# Nanobody variants against a bacterial four helix bundle protein

The target was a bacterial four helix bundle protein: MSATNGKPGELTAISKAKDLVNHTMWASNKVFPKSVRFTLSQRMETAALDVLECLIEANEIFPRSAAETAERLDLQKRALTKCKLLLNLLDIALERGYIDIRRCEDWTKKILDVKNLTASWRKKDAARFSPKG

The starting nanobody, numbered sequentially along its chain, was: EVQLVESGGGVVQPGGSLRLSCAASGFPFGFYFMSWVRQAPGKGPEWVSRITAITGITYYADSVKGRFTISRDNSKNTLYLQMNSLRPEDTALYYCARWDRKKQTEDSSSQGTLVTVSS

A model of the two together, with the target as the first chain:
Amino acid sequence: MSATNGKPGELTAISKAKDLVNHTMWASNKVFPKSVRFTLSQRMETAALDVLECLIEANEIFPRSAAETAERLDLQKRALTKCKLLLNLLDIALERGYIDIRRCEDWTKKILDVKNLTASWRKKDAARFSPKG
Amino acid sequence: EVQLVESGGGVVQPGGSLRLSCAASGFPFGFYFMSWVRQAPGKGPEWVSRITAITGITYYADSVKGRFTISRDNSKNTLYLQMNSLRPEDTALYYCARWDRKKQTEDSSSQGTLVTVSS
């Protein structure tokens, strides 16, 4: 089953999530000190992968019931929560001096791109699949 | 050339409120943790509050919890401190400070604004 009509929001959100995963995999190895490889770096990598996984799973659910609608919206919400986690981990990296401003700015933009697109997608889905309202 | 300029200080009665502002320039404000620090007459500096850069999480000294609220507007490069239920012991020179992540300490370059709480 392929998307036949413009759901560019969800496809764009998934594309940006892939960009975020790729950036996070690169940055956690290049930017953060090796002393946090199994803590901060690993947590950031896992959170970025969770974002991508949640969005792919949400996109695979075409709701035929209220339960399926709730599941799709919940997956999108979980992705948003993981984006918030990533932003908080970047705040920690800033506080500890593990990341310079330019790199933090670039990473923050990638997280916010995914977060904003996912939020817009979820809002549209809630309106589209909500019974009467 | 980092600049921090405070305003909003003054004289208030106990129980009163004041809102301090700190206008920042010369650095990428939205990516620096910011703090309020106060210095009462004859005392050393006392940290009051801190706010994180990206997510805006706040921290408070026990002496001000529940009465003071730190906030920031990154679009205006401005830091705020809302002070409610003021007490005479809050009388101090208040200044904002930028967190220096390399030294792990506040780096202040401001003159401060005086808050006096008296009957």

All structures and binding outcomes here were predicted by computer, and none came from an assay.

## Around target D91 and L94

The first candidate combined T52→Y and R101→Q. Binder T52 had hydrogen-bonded to target D91, while R101 had bonded to the backbone of target L94 and rested against L94, G97 and I101. Predicted binding was essentially unaffected, so the starting design remained the current lead.

Y52 lay against target D91 and E95 and hydrogen-bonded to E95, and Q101 bonded to the backbone of target I99. Binder A53 lost its bond to target D91, and I54 its contact with target L94, so gains and losses may have cancelled.

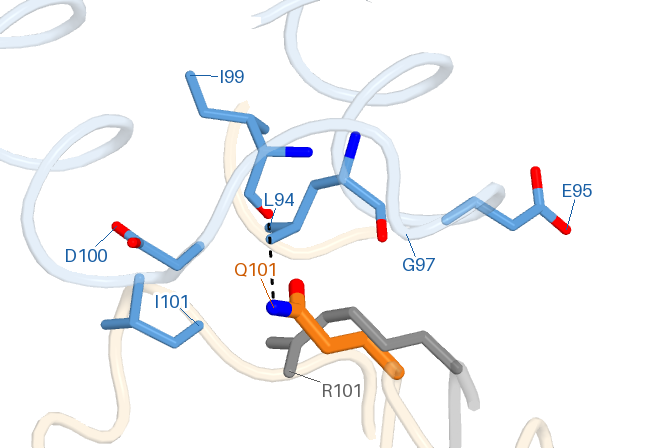
R101→Q near target L94, G97, I99 and I101, with the old side chain gray, the new one orange and target residues blue. In every panel, a dashed line is a polar contact in that particular model; some don't hold up in repeat predictions, and the text doesn't count them.

Next came T55→K, at a threonine that had touched target L87 and N88 and hydrogen-bonded to D91 through both backbone and side chain. Predicted binding was far down against the current lead. The model gave no reliable pose, but a long lysine probably could not reproduce the short hydroxyl's bond, despite a charge complementary to the aspartate.

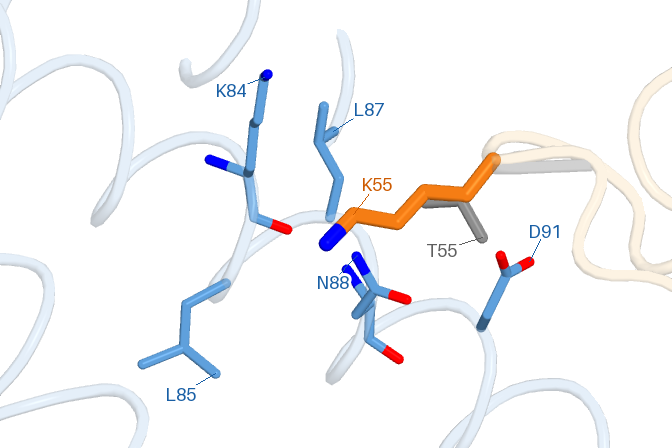
T55→K, laid onto the earlier design's pose, near target L87, N88 and D91.

I54→V shortened a side chain that had nestled among target L87, L90, D91 and L94. It rendered the nanobody a far less potent binder in the prediction. Its placement was uncertain, though valine, just one carbon smaller, may have underfilled this largely hydrophobic patch.

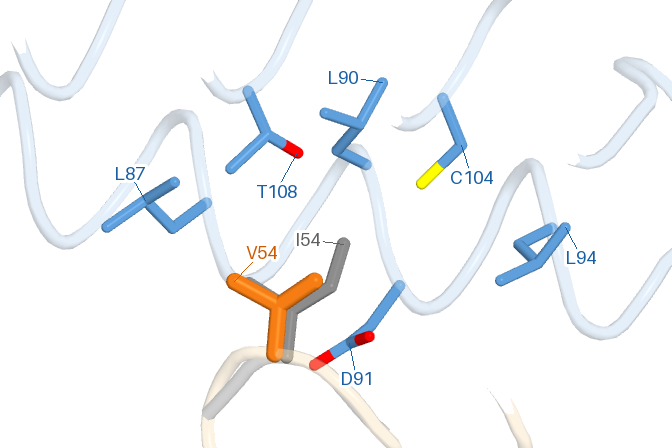
I54→V among target L87, L90, D91 and L94.

F33→Q replaced an aromatic ring that had lain against target D91 and E95. Predicted binding by this candidate surpassed that of the current lead, and the mutation was carried forward.

Q33 only grazed target E95, but binder F31 gained contact with target L94, and binder I54 with target C104. A polar amide plausibly suited the acidic surroundings better than a phenyl ring and let its neighbors settle in.

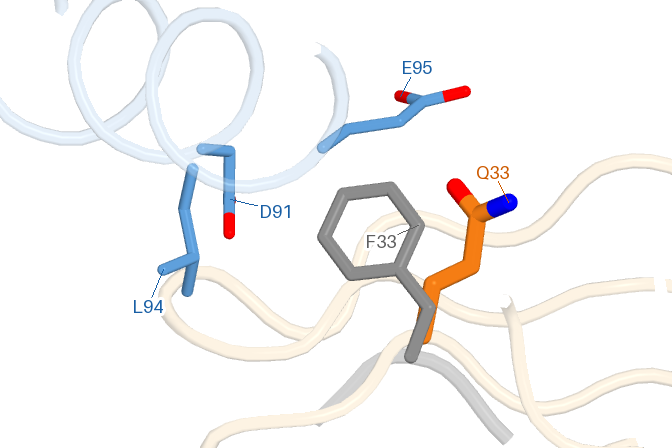
F33→Q beside target D91, L94 and E95.

A53→D was paired with R101→Y. The backbone of A53 had bonded to target D91, and R101 had held target L94 and G97. When both were introduced, the modelled complex was far weaker, with no dependable pose. Repulsion from target D91 or loss of the arginine's backbone bond could have been responsible, but neither mutation was tested alone.

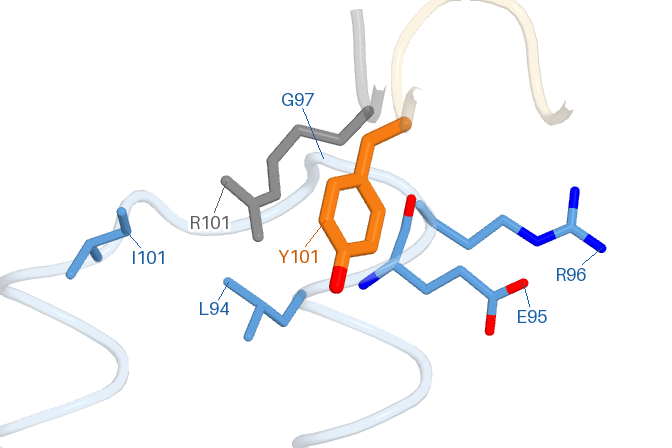
R101→Y, laid onto the earlier design's pose, near target L94, G97 and I101.

## The binder's CDR3 loop

E106→F was examined at a position with no lasting target contact. Predicted binding was greatly diminished by it. No trustworthy pose emerged, and the contacts did not explain the loss.

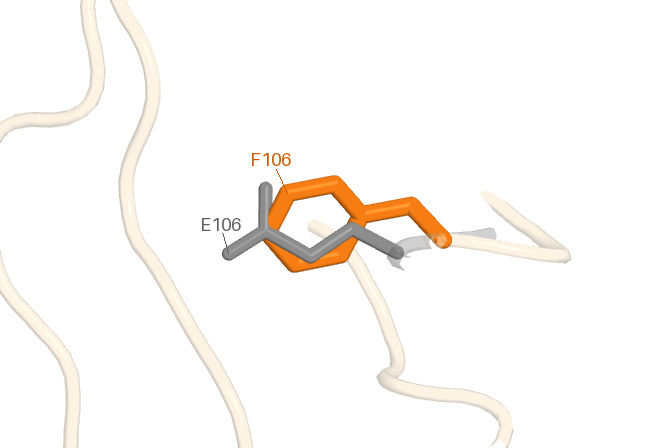
E106→F, laid onto the earlier design's pose, with no target residue close enough to draw.

Q104→W replaced a glutamine that had hydrogen-bonded to the backbone of target E95. Computed binding was sharply down relative to the current lead. The candidate could not be placed reliably, and the bulky indole may have fitted this edge poorly.

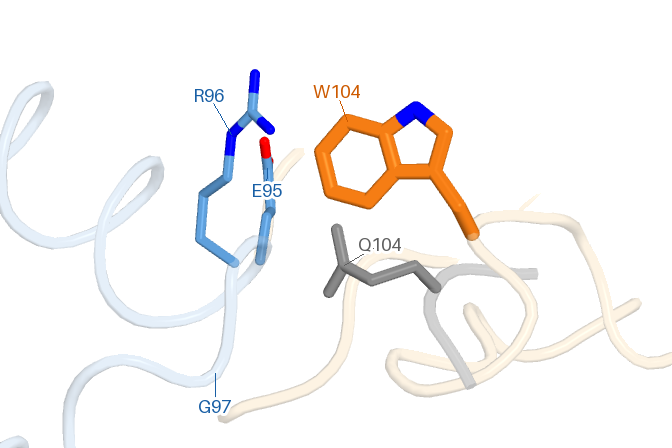
Q104→W beside target E95, R96 and G97.

T52→S and Q104→L changed residues that had hydrogen-bonded to target D91 and the E95 backbone, respectively. Together they left predicted potency about the same, and neither was kept. S52 preserved the bond to D91, while L104 merely brushed target E95 and R96. The glutamine's bond thus appeared dispensable, at least in this pairing.

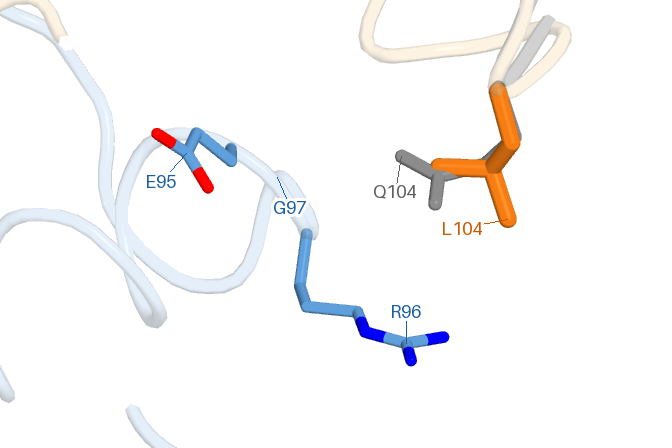
Q104→L beside target E95, R96 and G97.

W99→N removed a tryptophan that had leaned on target E95 and bonded to its backbone. Predicted binding trailed that of the current lead by a wide margin. The pose was unresolved, but asparagine was probably too short to supply the same packing and hydrogen bond.

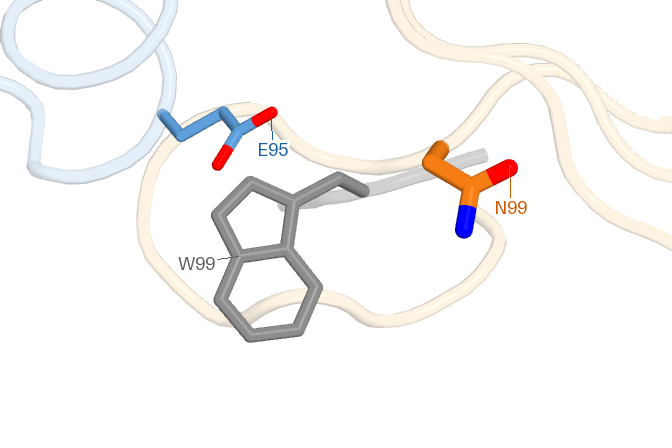
W99→N next to target E95.

## The rim at target N88 and E95

R50→H altered an arginine that had formed a salt bridge with target E95 at the start but only skimmed it in the current lead. With histidine introduced, the predicted complex was much weaker and had no clear arrangement. So light a contact hardly explained this, although arginine's positive charge may have complemented the acidic surface from a distance.

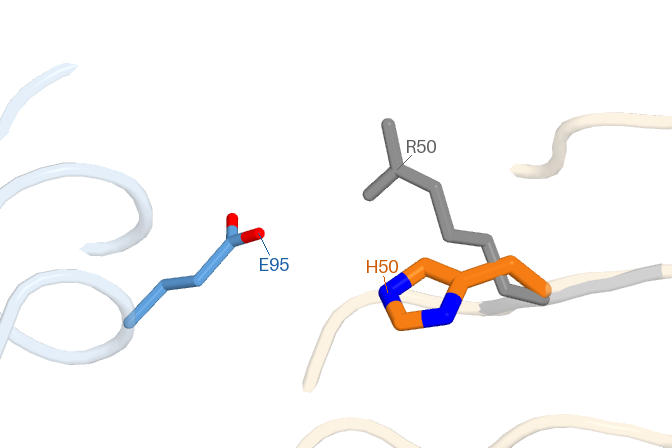
R50→H, laid onto the earlier design's pose, near target E95.

I57→T was examined where isoleucine had made glancing contact with target N88. Predicted binding was enhanced by it, and this candidate became the current lead.

T57 lightly touched target N88 and D91, while binder F31 lost contact with target L94, and binder I54 with target L90. A smaller, polar side chain may have suited this polar rim, though the contacts alone did not account for the gain.

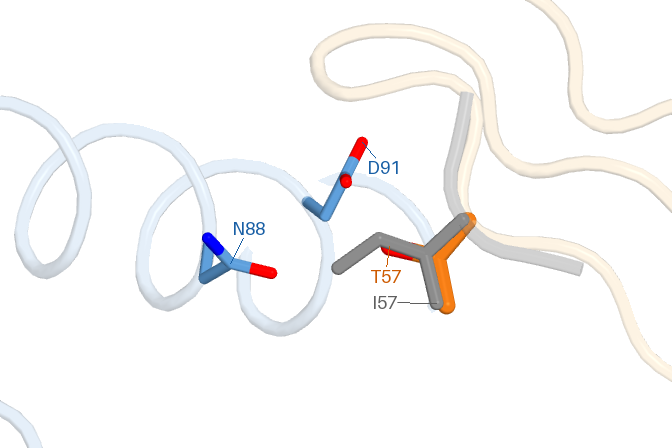
I57→T near target N88 and D91.

Q104→G removed the side chain from the residue bonded to the backbone of target E95. Modelled binding fell far below that of the current lead. G104 made no stable contact, and binder Q33 and W99 both stopped packing against E95. Since leucine had been tolerated alongside T52→S, lost bulk or a floppier loop seemed a likelier cause than the missing bond alone.

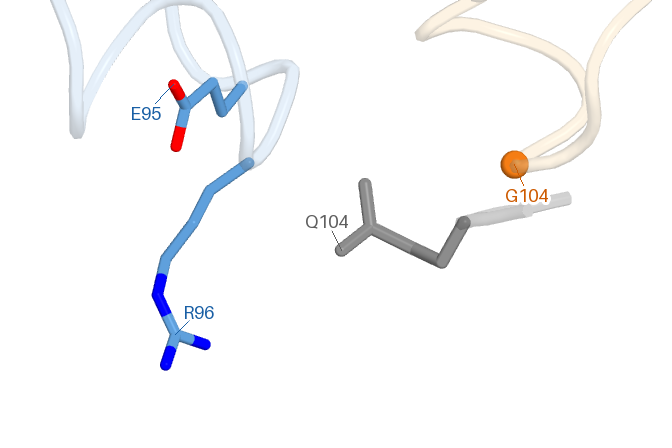
Q104→G beside target E95 and R96.

## CDR1 and CDR2 against the target helices

T52→D put a carboxylate where threonine had touched and hydrogen-bonded to target D91. It rendered the binder far less potent in the model, which settled on no firm pose. Repulsion between the two aspartates was a likely cause, as uncharged serine and tyrosine had each been tolerated here in paired mutations.

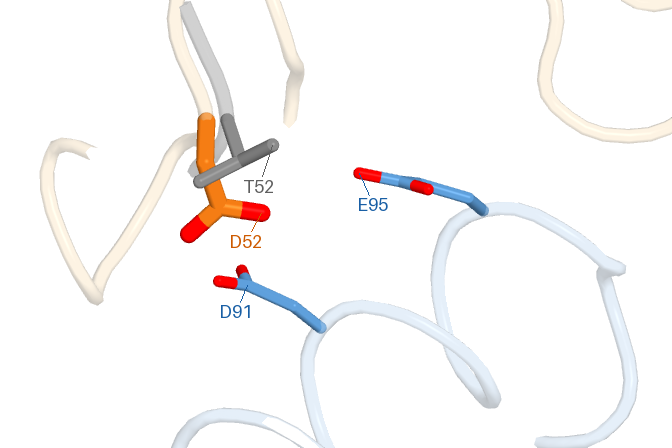
T52→D, laid onto the earlier design's pose, near target D91 and E95.

F31→Y came with R50→G. F31 had covered target I101, C104 and E105, and R50 had just reached target E95. Predicted binding lagged far behind that of the current lead. Y31 kept the same partners, whereas G50 had no steady ones. Together with the R50→H result, this cast suspicion on losing the arginine, though a cost from tyrosine could not be excluded.

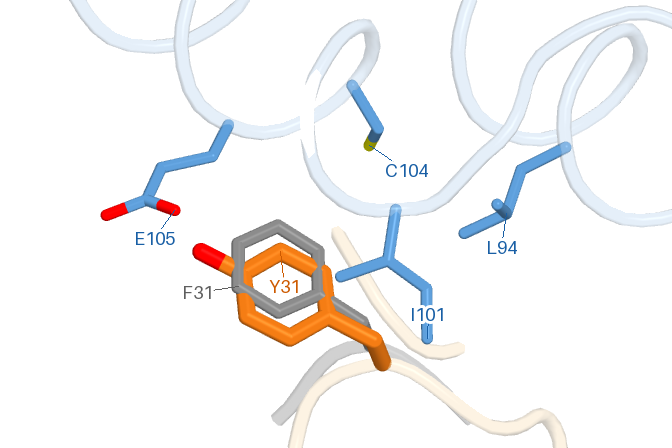
F31→Y against target I101, C104 and E105.

I54→A cut back the side chain that now sat among target L87, D91, L94 and C104. When it was introduced, the computed complex was far weaker, and its geometry was uncertain. As with valine, the result suggested that this patch needed isoleucine's full hydrophobic volume.

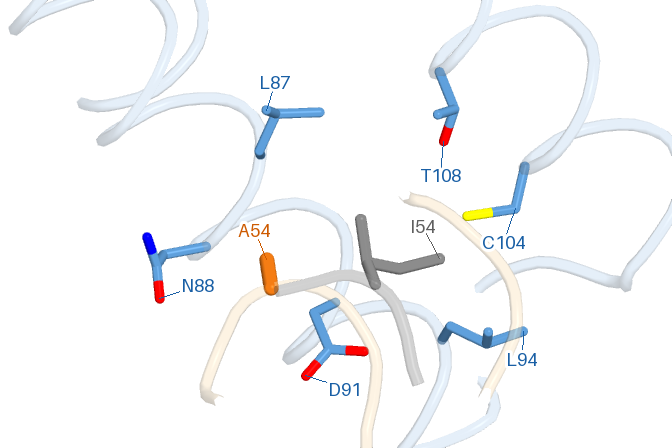
I54→A among target L87, D91, L94 and C104.

## CDR3 and the end of the target helix

Q104→Y was examined next, again replacing the partner of the target's E95 backbone. Predicted binding was diminished by it. Y104 rested on target R96 without the hydrogen bond, and binder F31 regained target L94. The new packing apparently did not make up for exchanging a flexible, medium-sized side chain for a rigid ring.

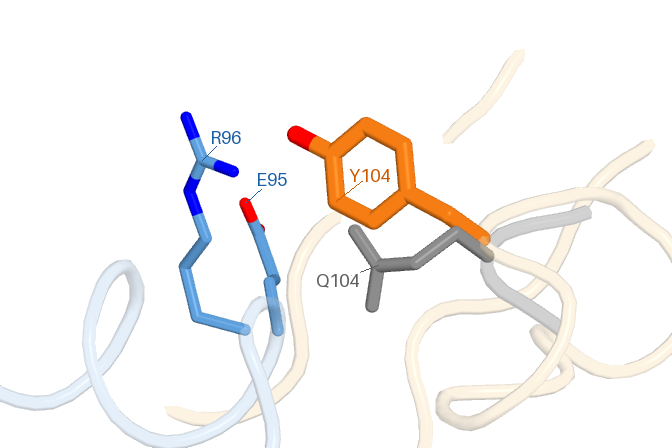
Q104→Y beside target E95 and R96.

E106→F and D107→E changed neighboring binder residues, neither in steady contact with the target. Predicted binding was up against the current lead, and both mutations were carried forward.

Neither new residue engaged the target steadily, so any effect was presumably indirect, perhaps through loop shape. E106→F alone had fared far worse in an earlier lead that lacked I57→T, and D107→E was never tested alone, so the gain could be credited only to the pair in this background.

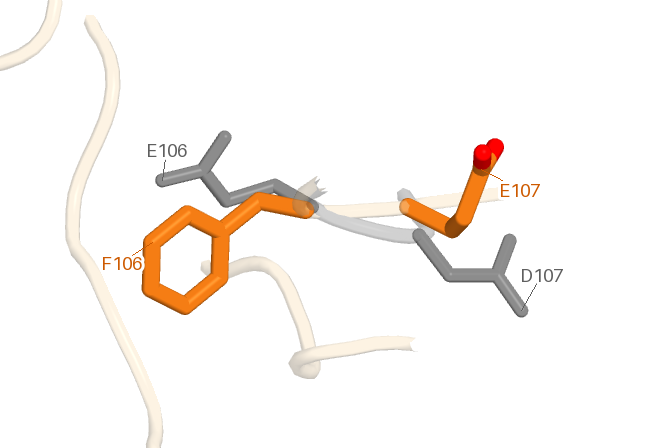
E106→F and D107→E, with no target residue close enough to draw.

R101→L replaced the arginine that had bonded to the backbone of target L94 and lain along L94 and G97. It rendered the binder much less potent in the prediction. L101 made only faint contact with target L94. Leucine probably lacked the reach and the hydrogen-bonding group needed here, whereas glutamine in the first candidate had found another backbone partner.

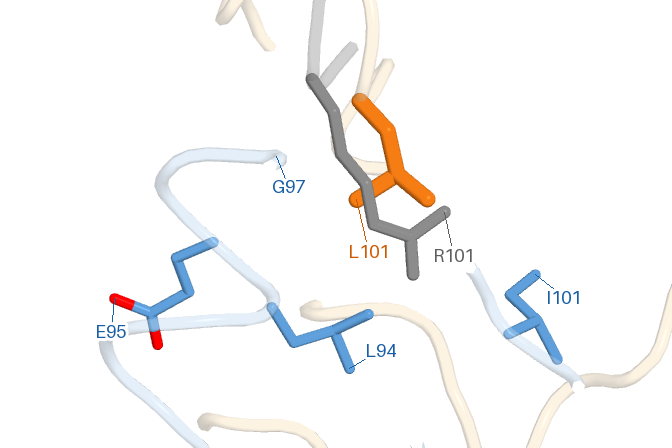
R101→L near target L94, G97 and I101.

## The whole interface

The best design carried F33→Q, I57→T, E106→F and D107→E. It had a confidently modelled interface and was predicted to bind far better than the start.

Its sequence was: EVQLVESGGGVVQPGGSLRLSCAASGFPFGFYQMSWVRQAPGKGPEWVSRITAITGTTYYADSVKGRFTISRDNSKNTLYLQMNSLRPEDTALYYCARWDRKKQTFESSSQGTLVTVSS

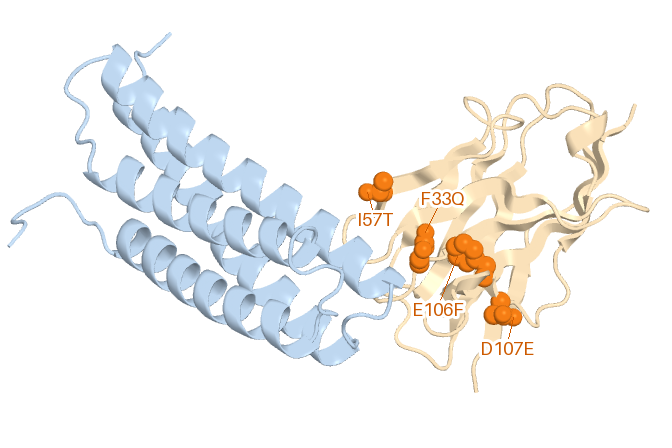
The final complex, with the target pale blue, the binder pale orange and the side chains that differ from the start as orange spheres.

The predictions favored a binder that surrounded target D91 with neutral hydrogen-bond donors: small hydroxyl side chains at 52 and 55, plus the backbone at 54 and 55. Beside these, binder I54 supplied hydrophobic bulk against target L87, L94 and C104, and binder F31 and Y32 laid aromatic rings on target I101.

Toward the end of the helix, they favored binder W99, R101 and Q104, which bonded to the backbone of target L94 and E95, although leucine at 104 was tolerated in one pairing. At the polar rim they preferred glutamine at 33, threonine at 57 and arginine at 50. Away from the contacts, binder F106 and E107 were favored as a pair.

The changes to avoid, by these predictions, were acidic residues near target D91, smaller side chains at 50, 54 or 99, lysine at 55, leucine at 101, and glycine or large aromatics at 104.